The target is an AsnC/Lrp ligand binding domain-containing transcription regulator from the TACK group. Its site combines a largely hydrophobic helix face with a neighbouring strand edge.

Target sequence: MVKACLLIKAVPPKCDNLLSEISQVRGVKKTFLVYGRADLVVFMEAIDFDGILDIIARIHLMDGVRSTETLIEAW

Starting minibinder, 80 residues: MSKEELREMRKRAVLKALKPLGAEVDVEFEVDEDGDEYFAIDILSPEGKAVRIDMYPIEDENGEVIAYRLKGRVVPPVNQ

The predicted pose of the binder on its target:
């Protein structure tokens, strides 16, 4: 089981919808709106790194996501 | 195993992992302006949204990959 934390910068009017959509993605455990260098923080887990990459890519394709950054331990 | 073989394995793994997206995915091994090696992942969704994810391996003192840092961004429109 691999765990990751994703930092998202998003278009401000889209943040509430993104919170809802991201929370429904398989493997996403918690999502927060935040104040600071990011707009959302997402905690996720999957069986392996490839599963985490899939989740990140799915999130990045959502409307309103501008950029992401994460650190993932190699398996 | 050679470094080139490892790079090909990683490219194939990324393509396999992202296949369920139903998007066009291209993965290239690249070197940035600082000389750091990374995988450039370009994703084009059926709706026309383009995303670039740069996947940087992080190595320990022995040269073994212990983590990846991923930086994603939406590719800007051609015109404002």
């Amino acid at each position: 089981m691999v765990k990751a934390c994703l930092l998202i910068k998003a278009v401000p009017p889209k943040c509430d919808n993104l919170l809802s959509e991201i929370s429904q993605v398989r493997g996403v455990k918690k999502t927060f709106l935040v104040y600071g260098r990011a707009d959302l923080v997402v905690f996720m887990e999957a069986i392996d790194f490839d599963g985490i990459l899939d989740i990140i890519a799915r999130i990045h394709l959502m409307d309103g996501v501008r950029s992401t950054e994460t650190l993932i331990e190699a398996w | 195993m050679s470094k080139e073989e490892l790079r090909e394995m990683r490219k194939r793994a990324v393509l396999k992992a992202l296949k369920p997206l139903g998007a066009e995915v291209d993965v290239e091994f690249e070197v940035d302006e600082d000389g750091d090696e990374y995988f450039a992942i370009d994703i084009l969704s059926p709706e026309g949204k383009a995303v670039r994810i740069d996947m940087y391996p992080i190595e320990d003192e022995n040269g073994e990959v212990i983590a990846y840092r991923l930086k994603g961004r939406v590719v800007p429109p051609v015109n404002q």

All structures and outcomes here are computed, not measured. The binder's first helix and sheet cover target F49, L53, A57 and L61, while its fourth strand pairs with the target strand running from R66 to I72. Substitutions always refer to the binder, and each candidate is made from and compared with the current lead, initially the starting design.

What does G22N/R69H, in a loop and strand 4, do?

Result: Predicted binding is greatly improved, and this becomes the current lead. Binder R69 only grazes the target strand, whereas H69 lies against target E69 and hydrogen bonds to it. Position 22 has no stable contact either way, so histidine is the likelier contributor, though it is not tested alone.

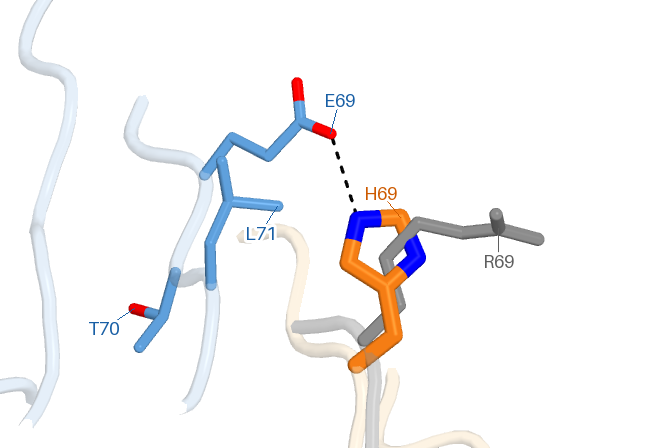
R69H is shown with the old side chain gray, the new one orange, and target E69, T70 and L71 blue. Throughout, dashed lines are the polar contacts of just the one model drawn; the description keeps to bonds found in a majority of the models.

How does L21Q/Y68E, in a loop and strand 4, fare?

Result: It ranks far worse, with no reliable placement on the target. In the current lead, L21 rests on target R58 and L61, and Y68 on target F49. Polar replacements probably suit these nonpolar contacts poorly.

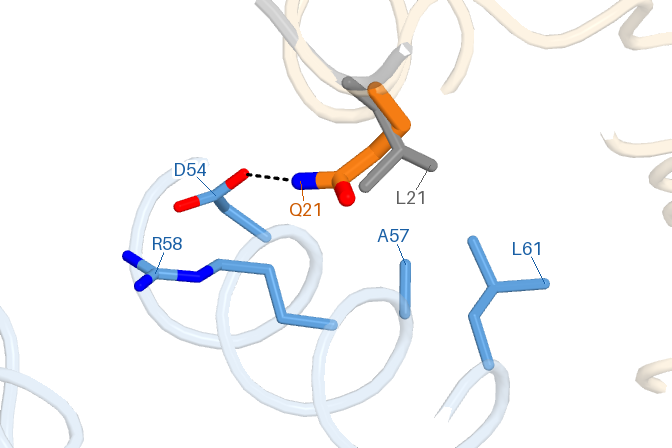
L21Q is shown beside target D54, A57, R58 and L61.

What follows from Y68H/V74I, both in strand 4?

Result: The modelled interface deteriorates sharply. H68 still meets target F49 and adds a backbone bond to target I72, while I74 keeps the contacts with target R66. Elsewhere, binder R10 loses its salt bridge to target D50, and binder L70 trades packing on target I56 and T70 for I72, suggesting an unfavorable shift.

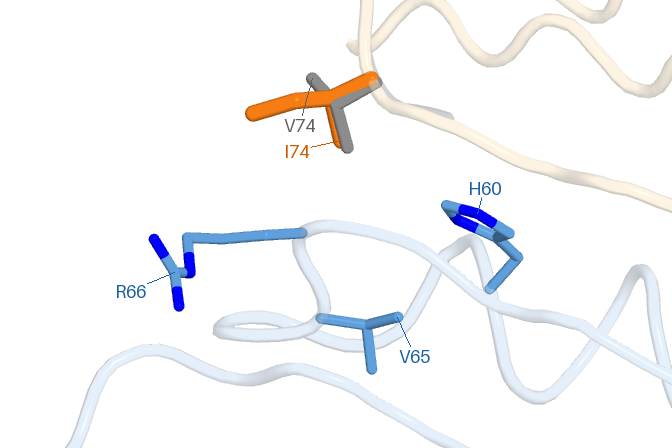
V74I appears with target H60, V65 and R66.

How does I53V/L70P, in strands 3 and 4, compare?

Result: It is a much poorer predicted binder, with no dependable pose. Binder I53 hardly reaches the target, but L70 contacts target F49, I56 and T70 and pairs with the T70 backbone. Proline lacks an amide hydrogen and probably disrupts that pairing.

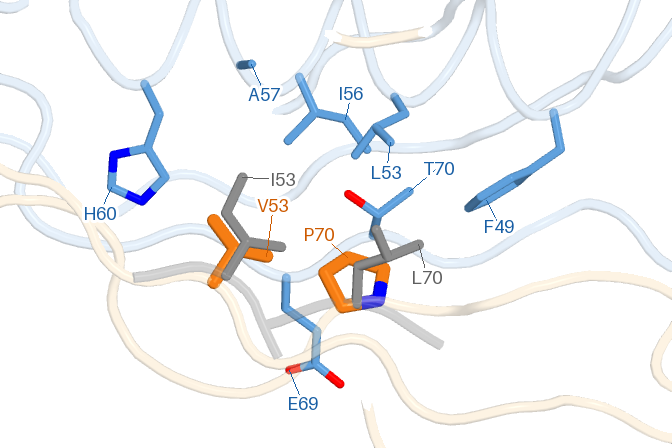
I53V/L70P is overlaid on the current lead's pose, with target F49, L53, I56, A57, H60, E69 and T70.

What happens with R10F/H69R, in helix 1 and strand 4?

Result: Predicted binding is greatly reduced. F10 settles against target F49 but cannot keep the salt bridge to target D50, and R69 gives up the hydrogen bond to target E69. Some packing on target L53 and L61 also goes, and new backbone bonds to target I72 and A74 apparently do not compensate.

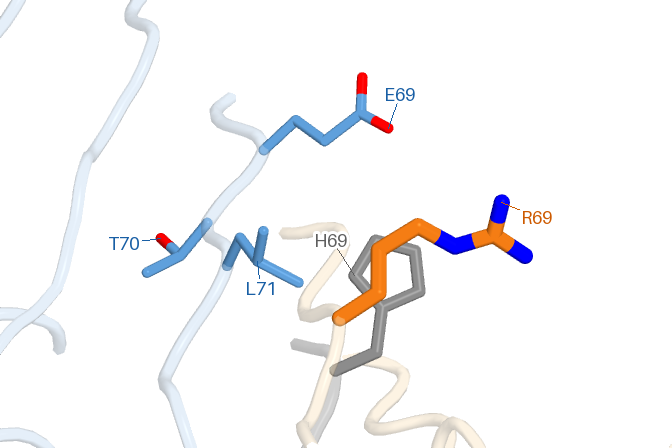
H69R is drawn with target E69, T70 and L71.

Where does V51E/R73Y, in strands 3 and 4, rank?

Result: It ranks far worse and cannot be placed with confidence. In the current lead, V51 leans on target H60, which also hydrogen bonds to the backbone of binder R73. Tyrosine could in principle keep that bond, so burying a charge at 51 is the more plausible problem.

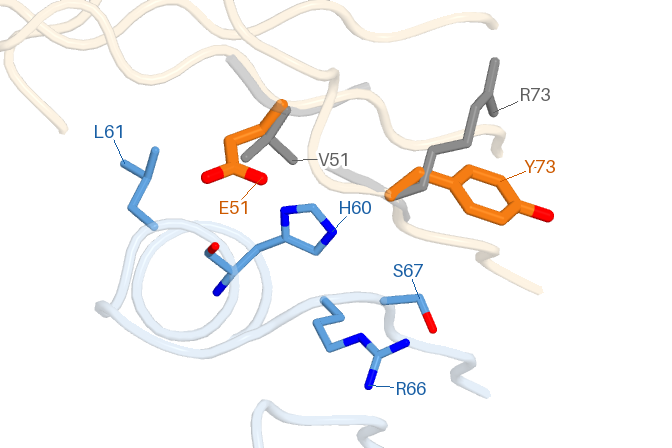
V51E/R73Y is shown with target H60, L61, R66 and S67.

What is the effect of I53K/A67K, also in strands 3 and 4?

Result: This candidate is expected to be a much weaker binder, and its pose is uncertain. Binder I53 lies near target I56 and A57, and A67 touches target I72. Long, charged lysines may fit badly in these nonpolar surroundings.

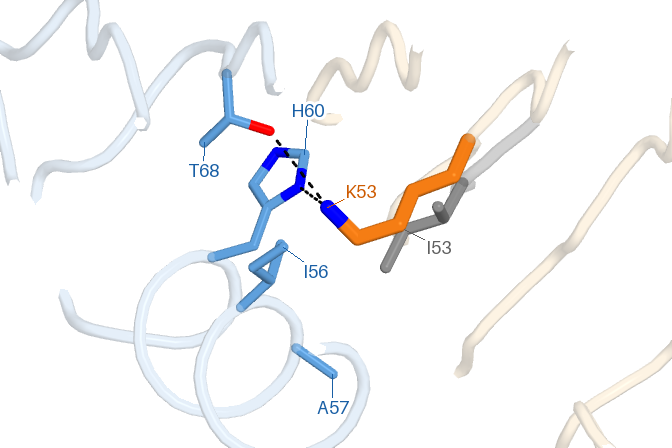
I53K appears beside target I56, A57, H60 and T68.

How does V14T/V74A, in helix 1 and strand 4, fare?

Result: It is a better predicted binder and becomes the current lead, retaining G22N/R69H. Like the valines they replace, T14 contacts target L53, and A74 touches target R66 and pairs with its backbone. Binder K49 loses its hydrogen bonds to the target H60 and M62 backbone. The contacts do not explain the gain.

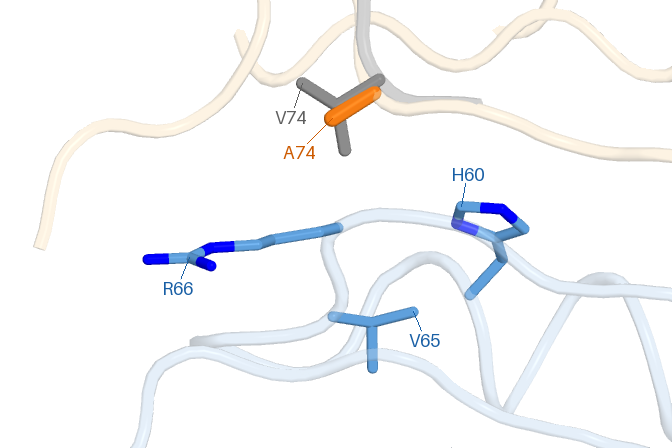
V74A is drawn with target H60, V65 and R66.

What do the adjacent strand 4 substitutions Y68R/H69R do?

Result: Predicted binding is reduced. R68 only brushes target F49, where tyrosine sits snugly, and R69 loses histidine's hydrogen bond to target E69. Either loss could account for the decline.

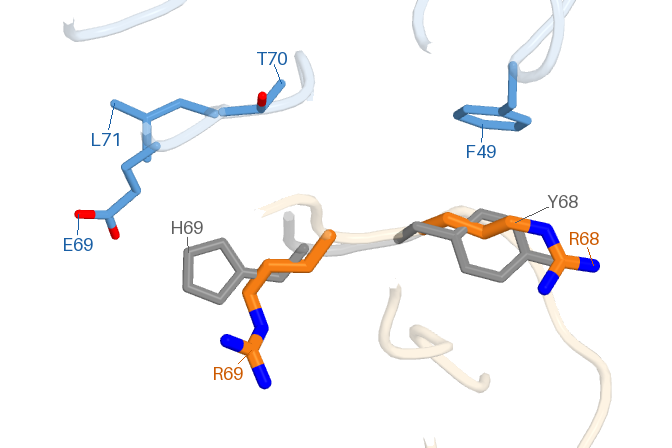
Y68R/H69R is shown with target F49, E69, T70 and L71.

What about L6K/Y68R, in helix 1 and strand 4?

Result: It ranks worse. Position 6 makes no lasting target contact as either residue, while R68 again has little hold on target F49. The lost aromatic packing is the likely cause, although an effect of K6 on the binder's helix remains possible.

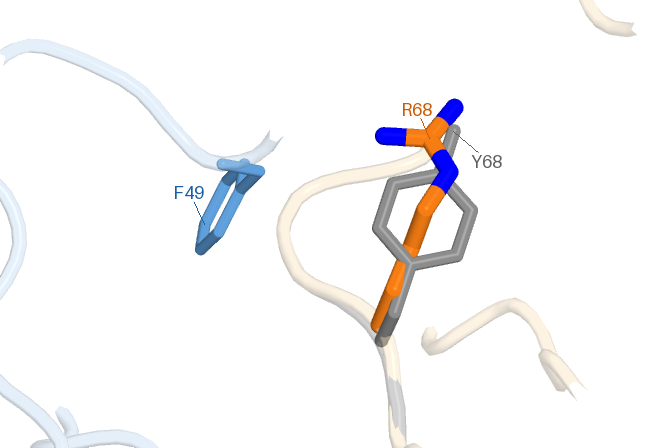
Y68R appears next to target F49.

How does H69R/K71R, within strand 4, compare?

Result: The modelled interface deteriorates. Binder H69 and K71 both lie against target E69, but R69 has no stable contact and R71 only skims target T68 and E69. Positive charge alone seems insufficient near this glutamate, where shape may matter more.

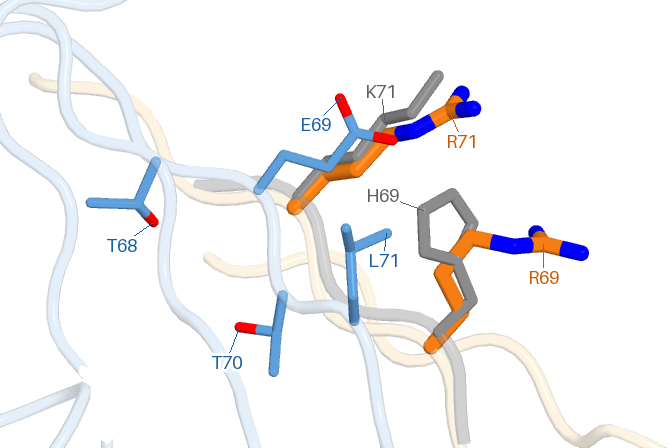
H69R/K71R is drawn with target T68, E69, T70 and L71.

What comes of A67T/Y68K, in the same strand?

Result: This is a far poorer predicted binder. T67 loosens alanine's contact with target I72, while K68 still reaches target F49. A flexible lysine may be a poor stand-in for an aromatic ring, but these modest contact changes leave the size of the drop unexplained.

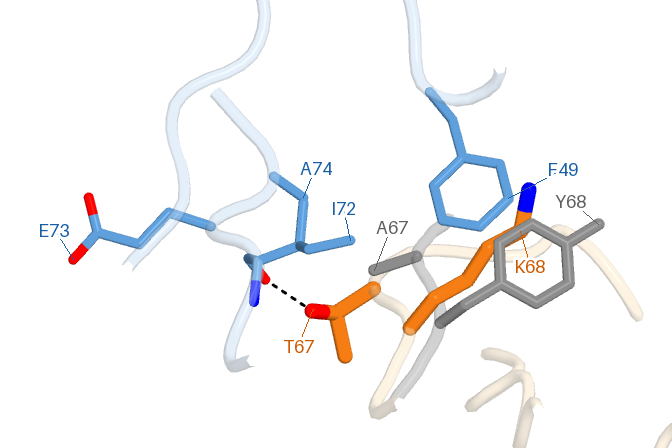
A67T/Y68K is shown with target F49, I72, E73 and A74.

Where does A17R/G72Q, in helix 1 and strand 4, rank?

Result: It ranks far worse, and no convincing pose emerges. In the current lead, A17 sits against target D50, and the G72 backbone hydrogen bonds to target H60 and T68. Larger side chains at either position may hold the proteins apart.

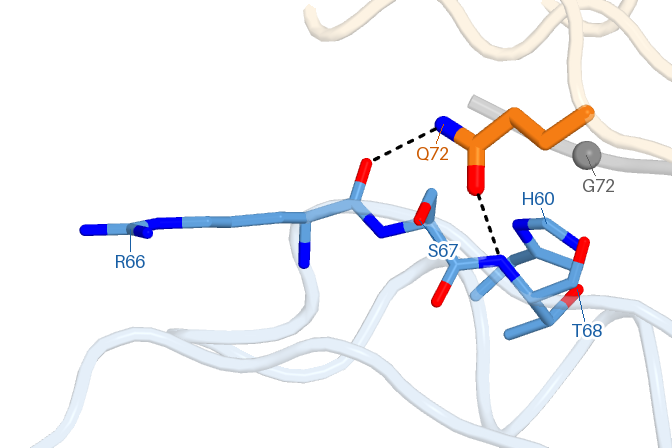
G72Q appears with target H60, R66, S67 and T68.

What does L70Q/V78L, in strand 4 and the following loop, do?

Result: Predicted binding is sharply reduced. Q70 keeps the strand pairing and adds hydrogen bonds to target T68 and T70, but loses leucine's contact with target F49. L78 extends its reach from target V11 to G64 and R66 as well. The added contacts may not repay the cost of burying a polar amide.

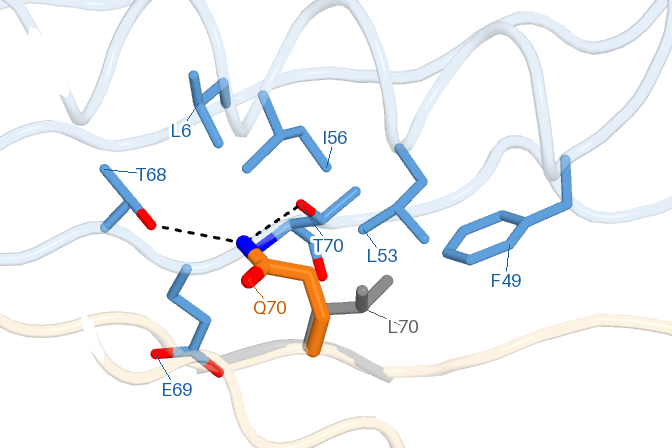
L70Q is drawn among target L6, F49, L53, I56, T68, E69 and T70.

How does Y68S/Q80L, in strand 4 and at the C-terminus, fare?

Result: The modelled interface deteriorates greatly. S68 no longer covers target F49, and L80 drops glutamine's faint contacts with target V11 and P12. Removing the ring at 68 probably matters more.

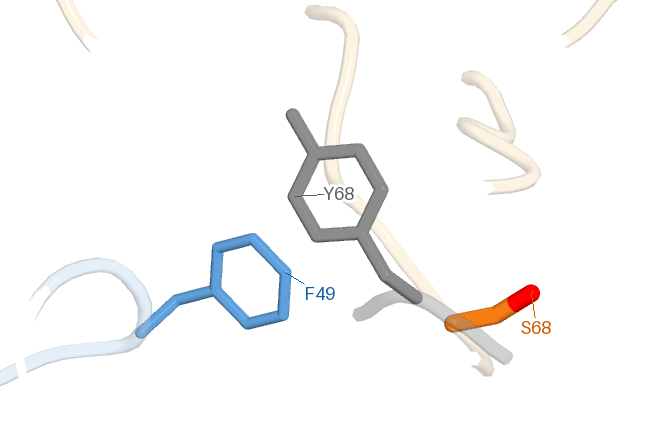
Y68S is shown beside target F49.

What is the effect of L18D/K71G, in helix 1 and strand 4?

Result: The candidate is expected to bind far more weakly and has no trustworthy pose. Aspartate puts a charge where L18 meets target L53, while glycine removes the side chain lying on target E69 and may loosen the strand. Both could contribute.

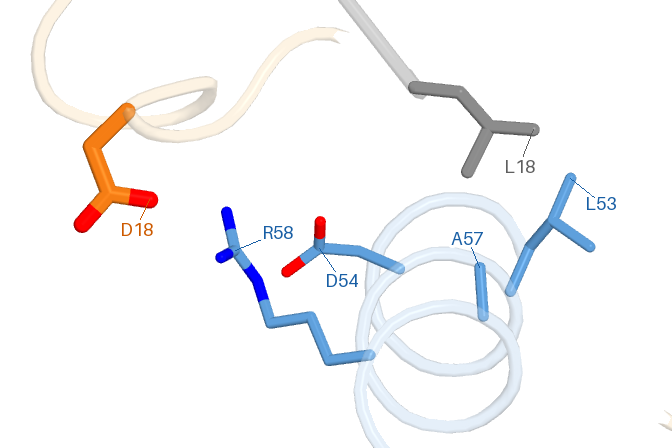
L18D is overlaid on the current lead's pose, with target L53, D54, A57 and R58.

What happens with L18R/V51D, in helix 1 and strand 3?

Result: It ranks far worse, without a reliable docked arrangement. The nonpolar side chains facing target L53 and H60 both become charged. As with the earlier substitutions at these positions, the cost of shielding a charge from water is a plausible cause.

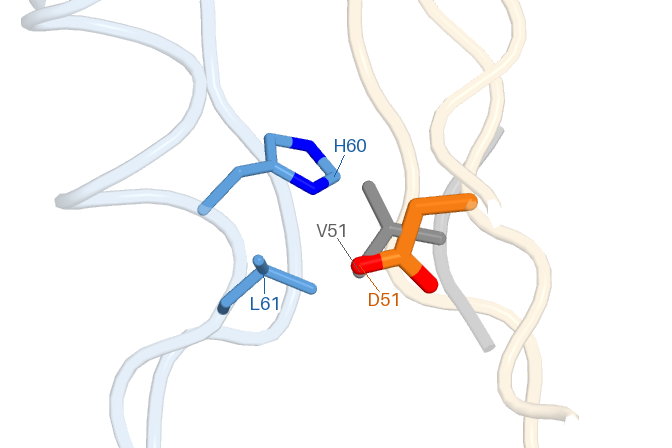
V51D appears with target H60 and L61.

The best design overall carries V14T/G22N/R69H/V74A. It ranks far better than the start, and its interface is predicted with confidence.

Final sequence: MSKEELREMRKRATLKALKPLNAEVDVEFEVDEDGDEYFAIDILSPEGKAVRIDMYPIEDENGEVIAYHLKGRAVPPVNQ

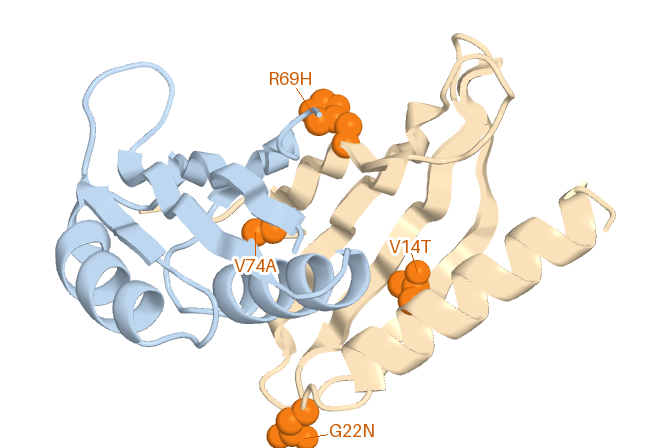
The whole final complex shows the target in pale blue, the binder in pale orange, and side chains that differ from the start as orange spheres.

Against this target, the predictions favor a binder strand whose backbone at 70, 72 and 74 pairs with target T70, T68 and R66. Along it they favor tyrosine at 68 and leucine at 70 against target F49, histidine at 69 and lysine at 71 against target E69, and small residues at 67, 72 and 74. Over the target helix, they favor nonpolar binder residues at 18, 21 and 51, facing target L53, L61 and H60, along with binder T14 on target L53 and binder R10 and A17 at target D50.

Because the substitutions come in pairs, these individual preferences are inferences. The predictions argue against charged or polar groups at binder 18, 21, 51 and 70, arginine at 69, replacing Y68, proline in the pairing strand, and extra bulk where the backbones come close.